Edits to a minibinder against an archaeal ASCH domain-containing protein

The target was the ASCH domain-containing protein of miscellaneous Crenarchaeota group-15 archaeon DG-45.

Target sequence: MGLIFKKEHIELVLLGVKTQTRRRHKHRLKAGRIYDVKTSWTHRTGHKILITKVYTQRLRDITPEEAAKEGNYTIGEFVYVWMRINGEWNPNEFVVVYEFKVVTQPAHPVRLKGFLW

Starting binder: QSEELDNLIDMFEPLFKYVMKKVKGNKKLSKELKKVKKQYAKLLKKKEKGEATDEDVEELMEKAFDVGEAN

Predicted complex (target, then binder):
């Protein structure tokens, strides 16, 4: 089980730049659990994310800080990208927000004993 | 004036700035975006009179988006 991301967003997820995603459809992901980063319903990248928070939000209530978490966007860039992906901007609709961290190894390989040292 | 209208106006301005950067260097699209900017100035005057609607702002957002996608 996991989240499907567009190709251009996967790189941002893996870099830790994208730490939130807004979804129109309910997913069964829960805070405190680890899930796959996927490119399609049939393709897993082998990378994983830990969901740290789940909440609902009206689209128009996105903050500059949240837009930055969506992919280092300004509010304007986020609105533009949303319109491109979803074909419209409905400011009063509610979306589910998933906040997450990438589960990755350090840049310099270190033996992981319990993950954090 | 409604709180919803103010929120939409606050979202239009960042969107417009993004599209302006996106089409920078394209004279045709930059001219189209200037027309959207003029319509926005008229919208702000309508807002001062209490005559602006959410639909007015949404239309401008769509026009700005369409200019960006034409690039």
């Amino acid at each position: 089980m996991g989240l499907i991301f567009k190709k251009e967003h996967i790189e941002l997820v893996l870099l830790g730049v994208k730490t939130q995603t807004r979804r129109r459809h309910k997913h069964r992901l829960k805070a405190g659990r680890i899930y796959d980063v996927k490119t399609s319903w049939t393709h897993r990248t082998g990378h994983k994310i830990l969901i740290t928070k789940v909440y609902t939000q009206r689209l128009r209530d996105i903050t500059p800080e949240e837009a930055a978490k969506e992919g280092n966007y300004t509010i304007g860039e986020f609105v533009y990208v949303w319109m491109r992906i979803n074909g419209e901007w409905n400011p009063n609709e509610f979306v589910v927000v998933y906040e997450f961290k990438v589960v990755t190894q350090p840049a310099h390989p270190v033996r992981l004993k319990g993950f954090l040292w | 004036q409604s709180e919803e209208l103010d929120n939409l106006i606050d979202m239009f301005e960042p969107l417009f700035k993004y599209v302006m950067k996106k089409v920078k260097g394209n004279k045709k699209l930059s001219k189209e975006l200037k027309k959207v900017k003029k319509q926005y100035a008229k919208l702000l005057k309508k807002k001062e009179k209490g005559e602006a609607t959410d639909e007015d702002v949404e239309e401008l957002m769509e026009k700005a988006f369409d200019v960006g996608e034409a690039n």

Binding was never measured, and all structures and outcomes below came from computational prediction.

The first mutant combined Val19Glu and Phe65Trp. In the binder's first helix, Val19 had rested on target Tyr80, while Phe65 in the third helix had lain against target Tyr80, Met83 and Arg84. With both edits in place, the target was predicted to be engaged worse than by the starting design, which remained the incumbent. No reliable pose emerged. Either the new charge or the larger ring could have disturbed the packing around Tyr80.

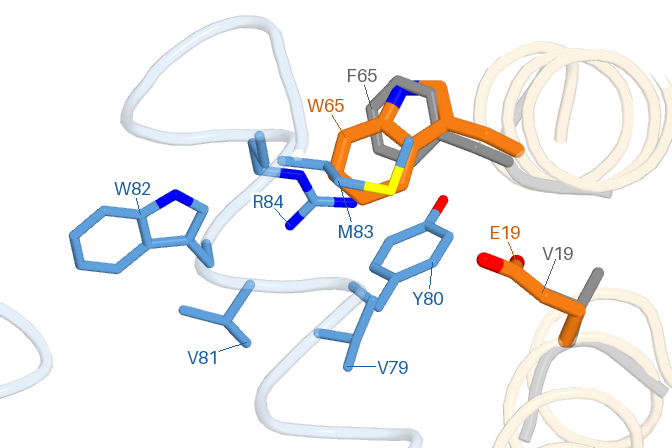
Val19Glu and Phe65Trp overlaid on the earlier pose near target Tyr80, Met83 and Arg84, with old side chains gray, new ones orange and target residues blue. In every panel, a dashed line is a polar contact in that particular model; the text counts only contacts that most of the models share.

Glu58Gln altered a third-helix residue that had only grazed target Pro91. The edit was predicted to enhance affinity, and the mutant became the incumbent. Gln58 formed a hydrogen bond to the backbone of target Trp89. An amide can donate a hydrogen bond where a carboxylate cannot, which probably suited this loop.

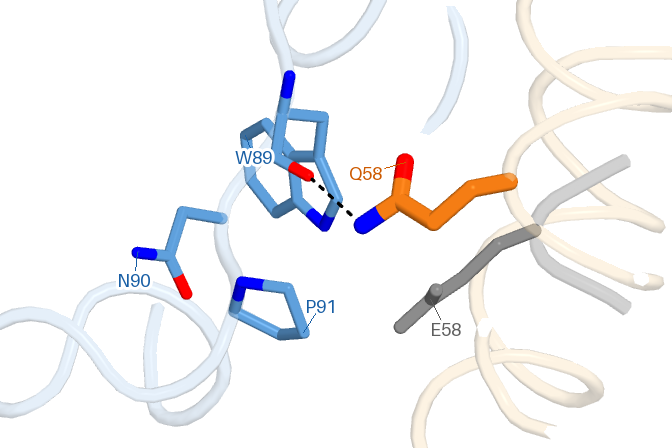
Glu58Gln beside target Trp89, Asn90 and Pro91.

Gly68Trp replaced a third-helix glycine that had shared a backbone hydrogen bond with target Tyr80. Computed affinity fell sharply relative to the incumbent. The mutant could not be placed with confidence, and an indole probably did not fit where the helix approached Tyr80 so closely.

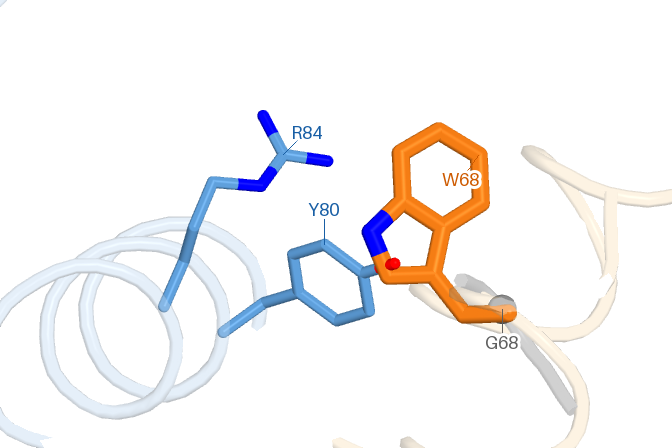
Gly68Trp overlaid on the earlier pose near target Tyr80 and Arg84.

Lys22Gly removed a first-helix side chain that had leaned on target Tyr80 and lain near the like charge of target Arg84. Its modelled binding was judged worse than the incumbent's. Gly22 made no lasting contact, and the bond from Gln58 to target Trp89 disappeared, although binder Glu4 gained a backbone hydrogen bond with target Arg60. Lost packing and a more flexible helix may have outweighed any relief from repulsion.

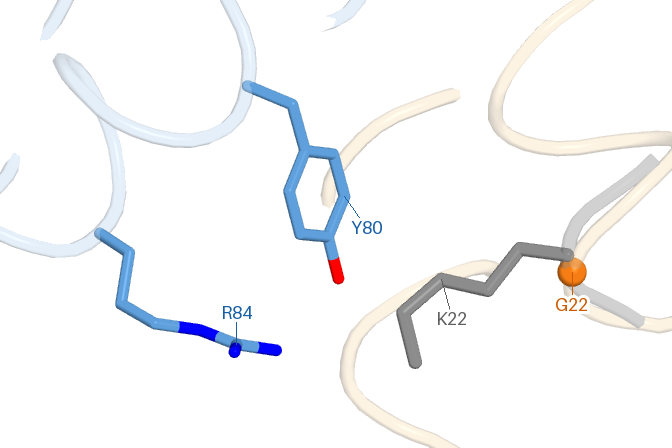
Lys22Gly beside target Tyr80 and Arg84.

Tyr18Asp changed a first-helix residue whose ring had covered target Gly76, Glu77 and Tyr80. The sequence containing it was predicted to bind much more loosely than the incumbent. Its position on the target was uncertain. Aspartate lacked the broad face of the ring and would have brought a negative charge near Glu77.

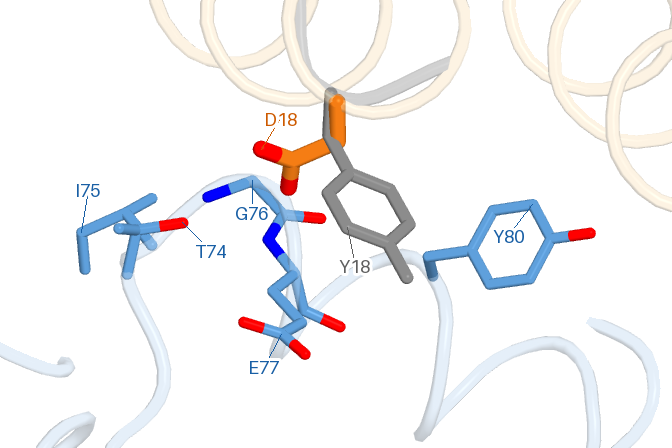
Tyr18Asp overlaid on the earlier pose near target Gly76, Glu77 and Tyr80.

Phe65Trp was next tried alone, enlarging the ring that had sat against target Tyr80, Met83 and Arg84. With this edit in place, modelled engagement was far worse than the incumbent's. No dependable complex resulted, suggesting that the site had no room for an indole. This edit might have accounted for the first mutant's result, leaving the effect of Val19Glu unresolved.

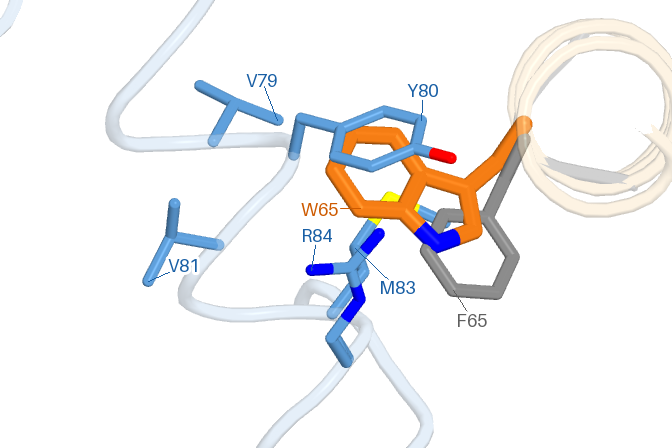
Phe65Trp overlaid on the earlier pose near target Tyr80, Met83 and Arg84.

Leu15Trp enlarged a first-helix residue that had nestled against target Val79 and Tyr80. The prediction classed it as strongly affinity-reducing relative to the incumbent. The binder had no well-defined placement, plausibly because the rigid side chain held it away from the target helix.

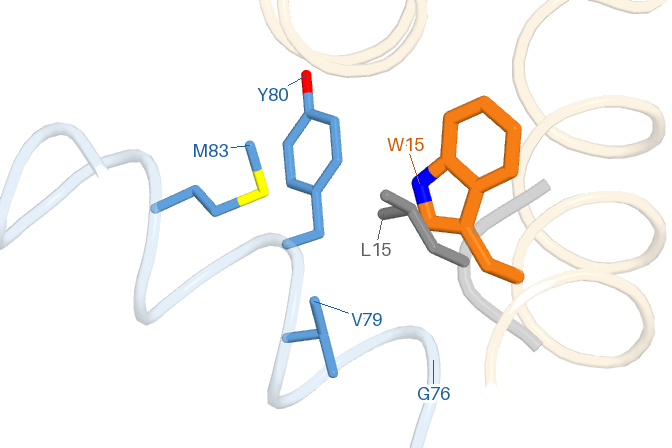
Leu15Trp overlaid on the earlier pose near target Val79 and Tyr80.

Met11Arg put a positive charge on the first helix, where methionine had contacted target Arg60, Ile75 and Trp89. Predicted affinity dropped far below the incumbent's. No trustworthy pose was found. A charge was probably hard to accommodate against Ile75 and Trp89, and Arg60 may also have repelled it.

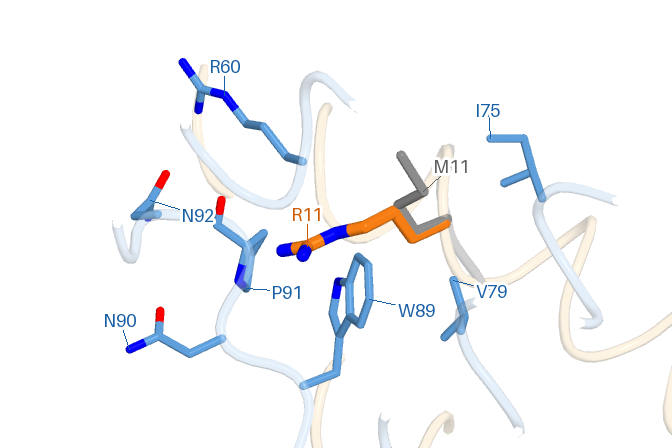
Met11Arg overlaid on the earlier pose near target Arg60, Ile75 and Trp89.

Met11Glu placed the opposite charge at that site and was paired with Pro14Ile, which replaced a first-helix proline lying on target Ile75. The mutant's computed binding was judged far worse than the incumbent's. Its pose was again unreliable. Given the arginine result, a charge at position 11 was the likelier cause, but the two edits were not separated.

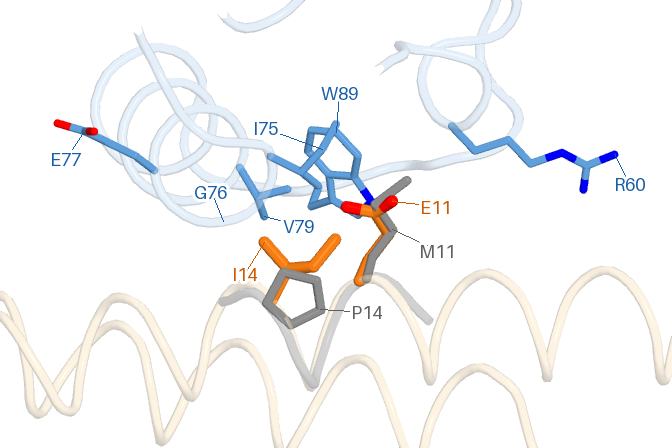
Met11Glu and Pro14Ile overlaid on the earlier pose near target Arg60, Ile75 and Trp89.

Leu15Met and Gly68Ala together altered the leucine on target Val79 and Tyr80 and the glycine bonded to Tyr80. This sequence was expected to bind more loosely than the incumbent. Met15 kept Val79, which binder Met11 now also reached, but lost Tyr80. Ala68 pressed against Tyr80, and the backbone hydrogen bonds from binder positions 68 and 69 to that residue vanished. Even a methyl group may have crowded Tyr80, though either edit could have been responsible.

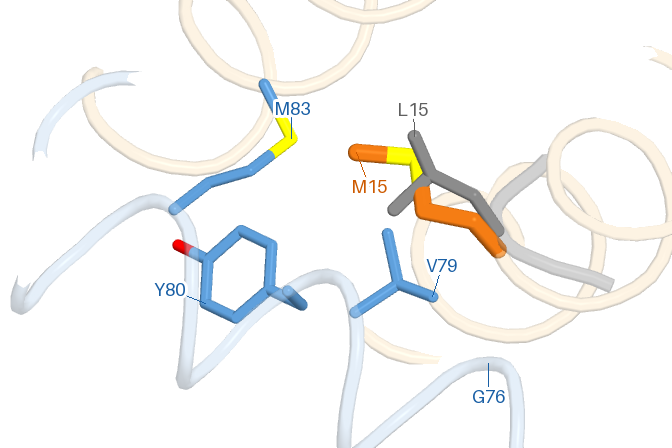
Leu15Met beside target Val79 and Tyr80.

Phe65Met exchanged the ring on target Tyr80, Met83 and Arg84 for a flexible nonpolar chain. With it in place, the target was predicted to be engaged about as well as by the incumbent, which was retained. Met65 kept all three partners. Binder Asn7 gained contact with target Pro91, while binder Met11 lost target Arg60. Position 65 apparently did not need to be aromatic.

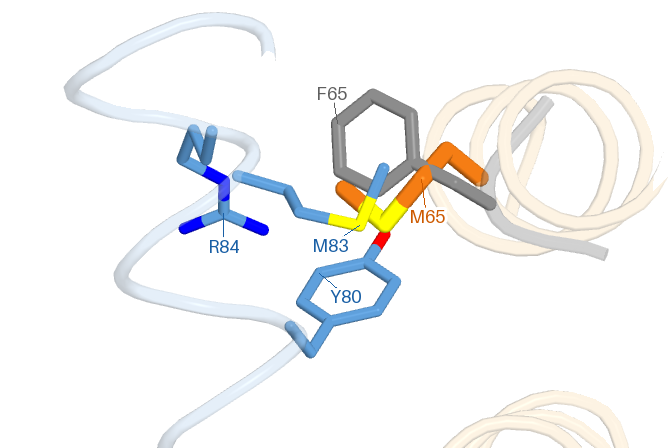
Phe65Met beside target Tyr80, Met83 and Arg84.

Lys22Asp reversed the charge of the lysine lying on target Tyr80 near Arg84. The edit was computed to reduce affinity greatly relative to the incumbent. No credible pose remained, despite the possible attraction to Arg84. Like glycine, aspartate is short and forms helices poorly, so lysine's length and helical preference probably mattered more than the nearby like charge.

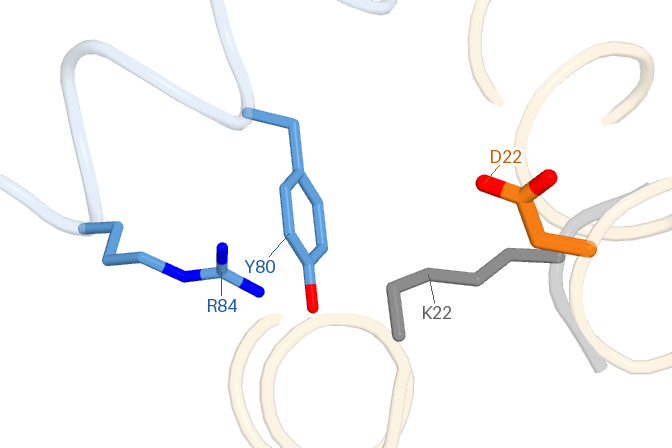
Lys22Asp overlaid on the earlier pose near target Tyr80 and Arg84.

Glu69Lys reversed a charge in the third helix. The glutamate had packed against target Tyr80, hydrogen-bonded to it through both backbone and side chain, and formed a salt bridge with target Arg84. Modelled affinity decreased relative to the incumbent. Lys69 kept only the backbone bond, and binder Lys22 no longer lay near Arg84. The lost side-chain interactions probably explained the decline.

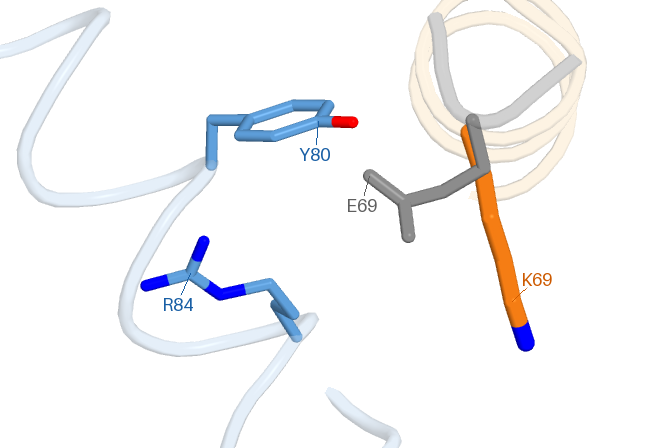
Glu69Lys beside target Tyr80 and Arg84.

Phe65Asp substituted a small acid for the ring contacting target Tyr80, Met83 and Arg84. Its predicted binding was judged much worse than the incumbent's. The complex could not be modelled confidently. Pairing with Arg84, if it occurred, presumably could not offset placing a charge against Tyr80 and Met83.

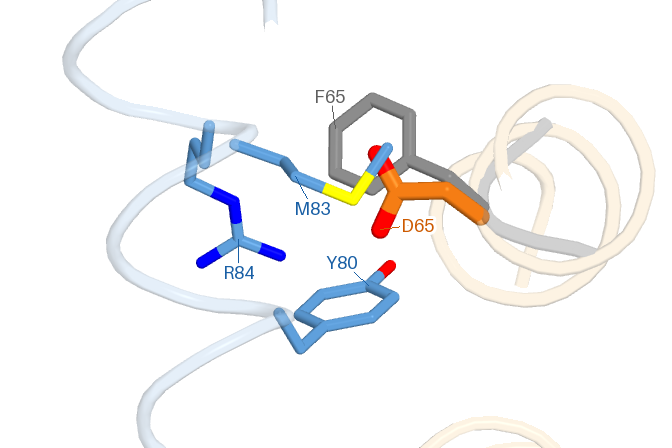
Phe65Asp overlaid on the earlier pose near target Tyr80, Met83 and Arg84.

Tyr18Arg offered a long, positive side chain in place of the ring over target Gly76, Glu77 and Tyr80. The sequence was predicted to bind far more loosely than the incumbent. It yielded no convincing pose, although arginine might have paired with Glu77. With both charges disfavored, the site seemed to depend on the flat aromatic surface.

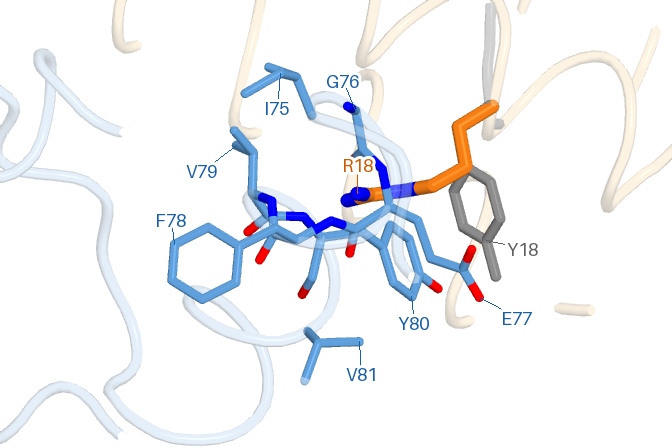
Tyr18Arg overlaid on the earlier pose near target Gly76, Glu77 and Tyr80.

Leu15Tyr introduced a phenol where leucine had met target Val79 and Tyr80. With this edit, computed engagement was far worse than the incumbent's. The binder adopted a different pose, with Tyr15 against target Leu50. As with tryptophan, the original site appeared too tight for an aromatic ring.

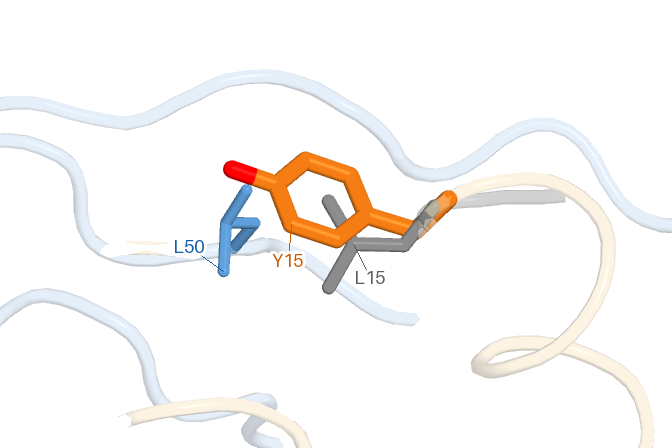
Leu15Tyr beside target Leu50, with the old binder overlaid.

Glu3Met was combined with Leu15Met. Near the start of the first helix, Glu3 had formed a salt bridge with target Arg60, while Leu15 had touched target Val79 and Tyr80. The pair was predicted to reduce affinity relative to the incumbent. Met3 found no stable partner, and Met15 touched target Gly76 and Val79 but not Tyr80. Binder Pro14 also reached Gly76, and binder Glu4 gained a backbone hydrogen bond with Arg60. Both Leu15Met mutants had lost the same Tyr80 contact, a possible shared cause, although that edit was never tested alone.

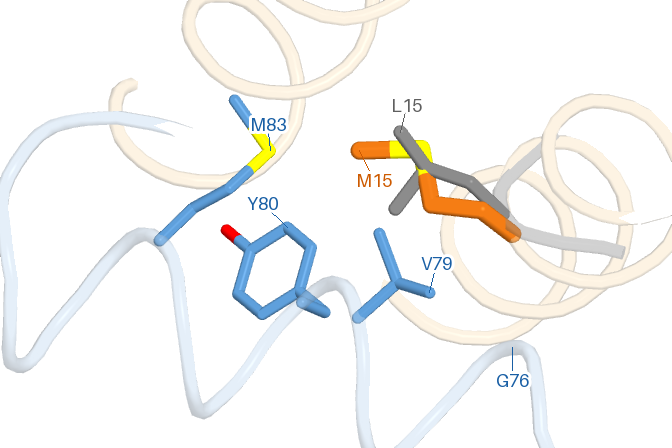
Leu15Met beside target Gly76, Val79 and Tyr80.

Glu3Pro replaced the same glutamate, the salt-bridge partner of target Arg60. Predicted affinity rose greatly relative to the incumbent, and the mutant took its place. Pro3 only brushed Arg60, while binder Met11 gained contact with target Val79. These contacts did not readily explain so large a gain. Proline is often favorable in a helix's first turn and may have steadied the binder there.

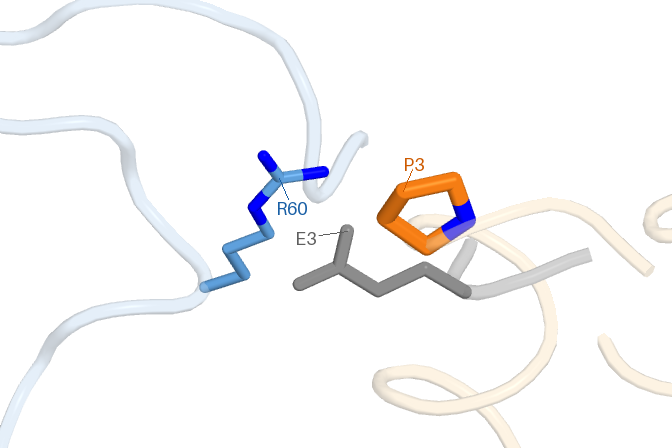
Glu3Pro beside target Arg60.

Pro14Leu and Phe65Val changed the proline on target Ile75 and the ring on target Tyr80, Met83 and Arg84. The mutant's modelled binding was judged far better than the incumbent's, and both edits were kept. Leu14 retained Ile75, and Val65 retained Tyr80 and Met83 but not Arg84. Binder Leu8 gained target Trp89, binder Glu69 packed against Arg84 instead of forming a salt bridge, and binder Lys22 no longer lay near Arg84. Removing a mid-helix proline may have regularized the first helix, and valine may have allowed closer seating, but neither edit was isolated.

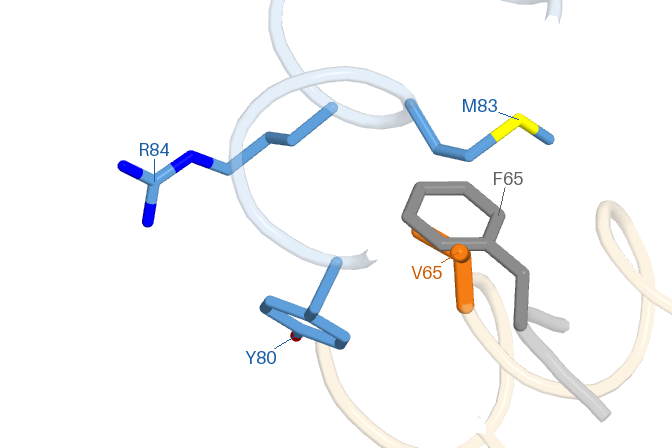
Phe65Val beside target Tyr80, Met83 and Arg84.

This mutant, carrying Glu3Pro, Pro14Leu, Glu58Gln and Phe65Val, was the best overall. It had a confidently modelled interface and was predicted to bind far better than the starting design.

Final binder: QSPELDNLIDMFELLFKYVMKKVKGNKKLSKELKKVKKQYAKLLKKKEKGEATDEDVQELMEKAVDVGEAN

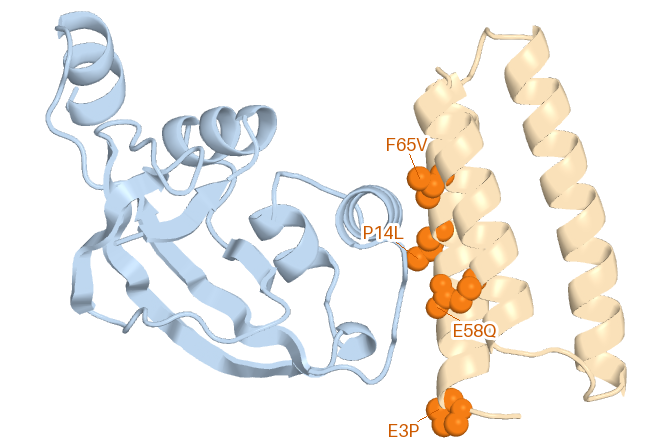
The final complex, with the target pale blue, the binder pale orange and side chains differing from the start as orange spheres.

The predictions favored close, largely nonpolar packing on the target helix from Ile75 to Arg84, centered on Tyr80. On the binder, this meant methionine at 11, leucine at 15, tyrosine at 18, the long lysine at 22, glycine at 68 and a glutamate at 69 that hydrogen-bonded to target Tyr80. Position 65 accepted nonpolar side chains no larger than phenylalanine, with valine favored in combination with Leu14. At the target loop around Trp89, the predictions favored a hydrogen-bond donor at binder position 58, accompanied by packing from Leu8 and Met61. They also favored proline at binder position 3.

The predictions disfavored aromatic rings at binder position 15, tryptophan at 65 or 68, charges at 11 or 18, aspartate at 65, short residues at 22 and lysine at 69. Side-chain fit appeared to matter more than charge pairing, since the salt bridges from binder positions 3 and 69 were both absent from the best design.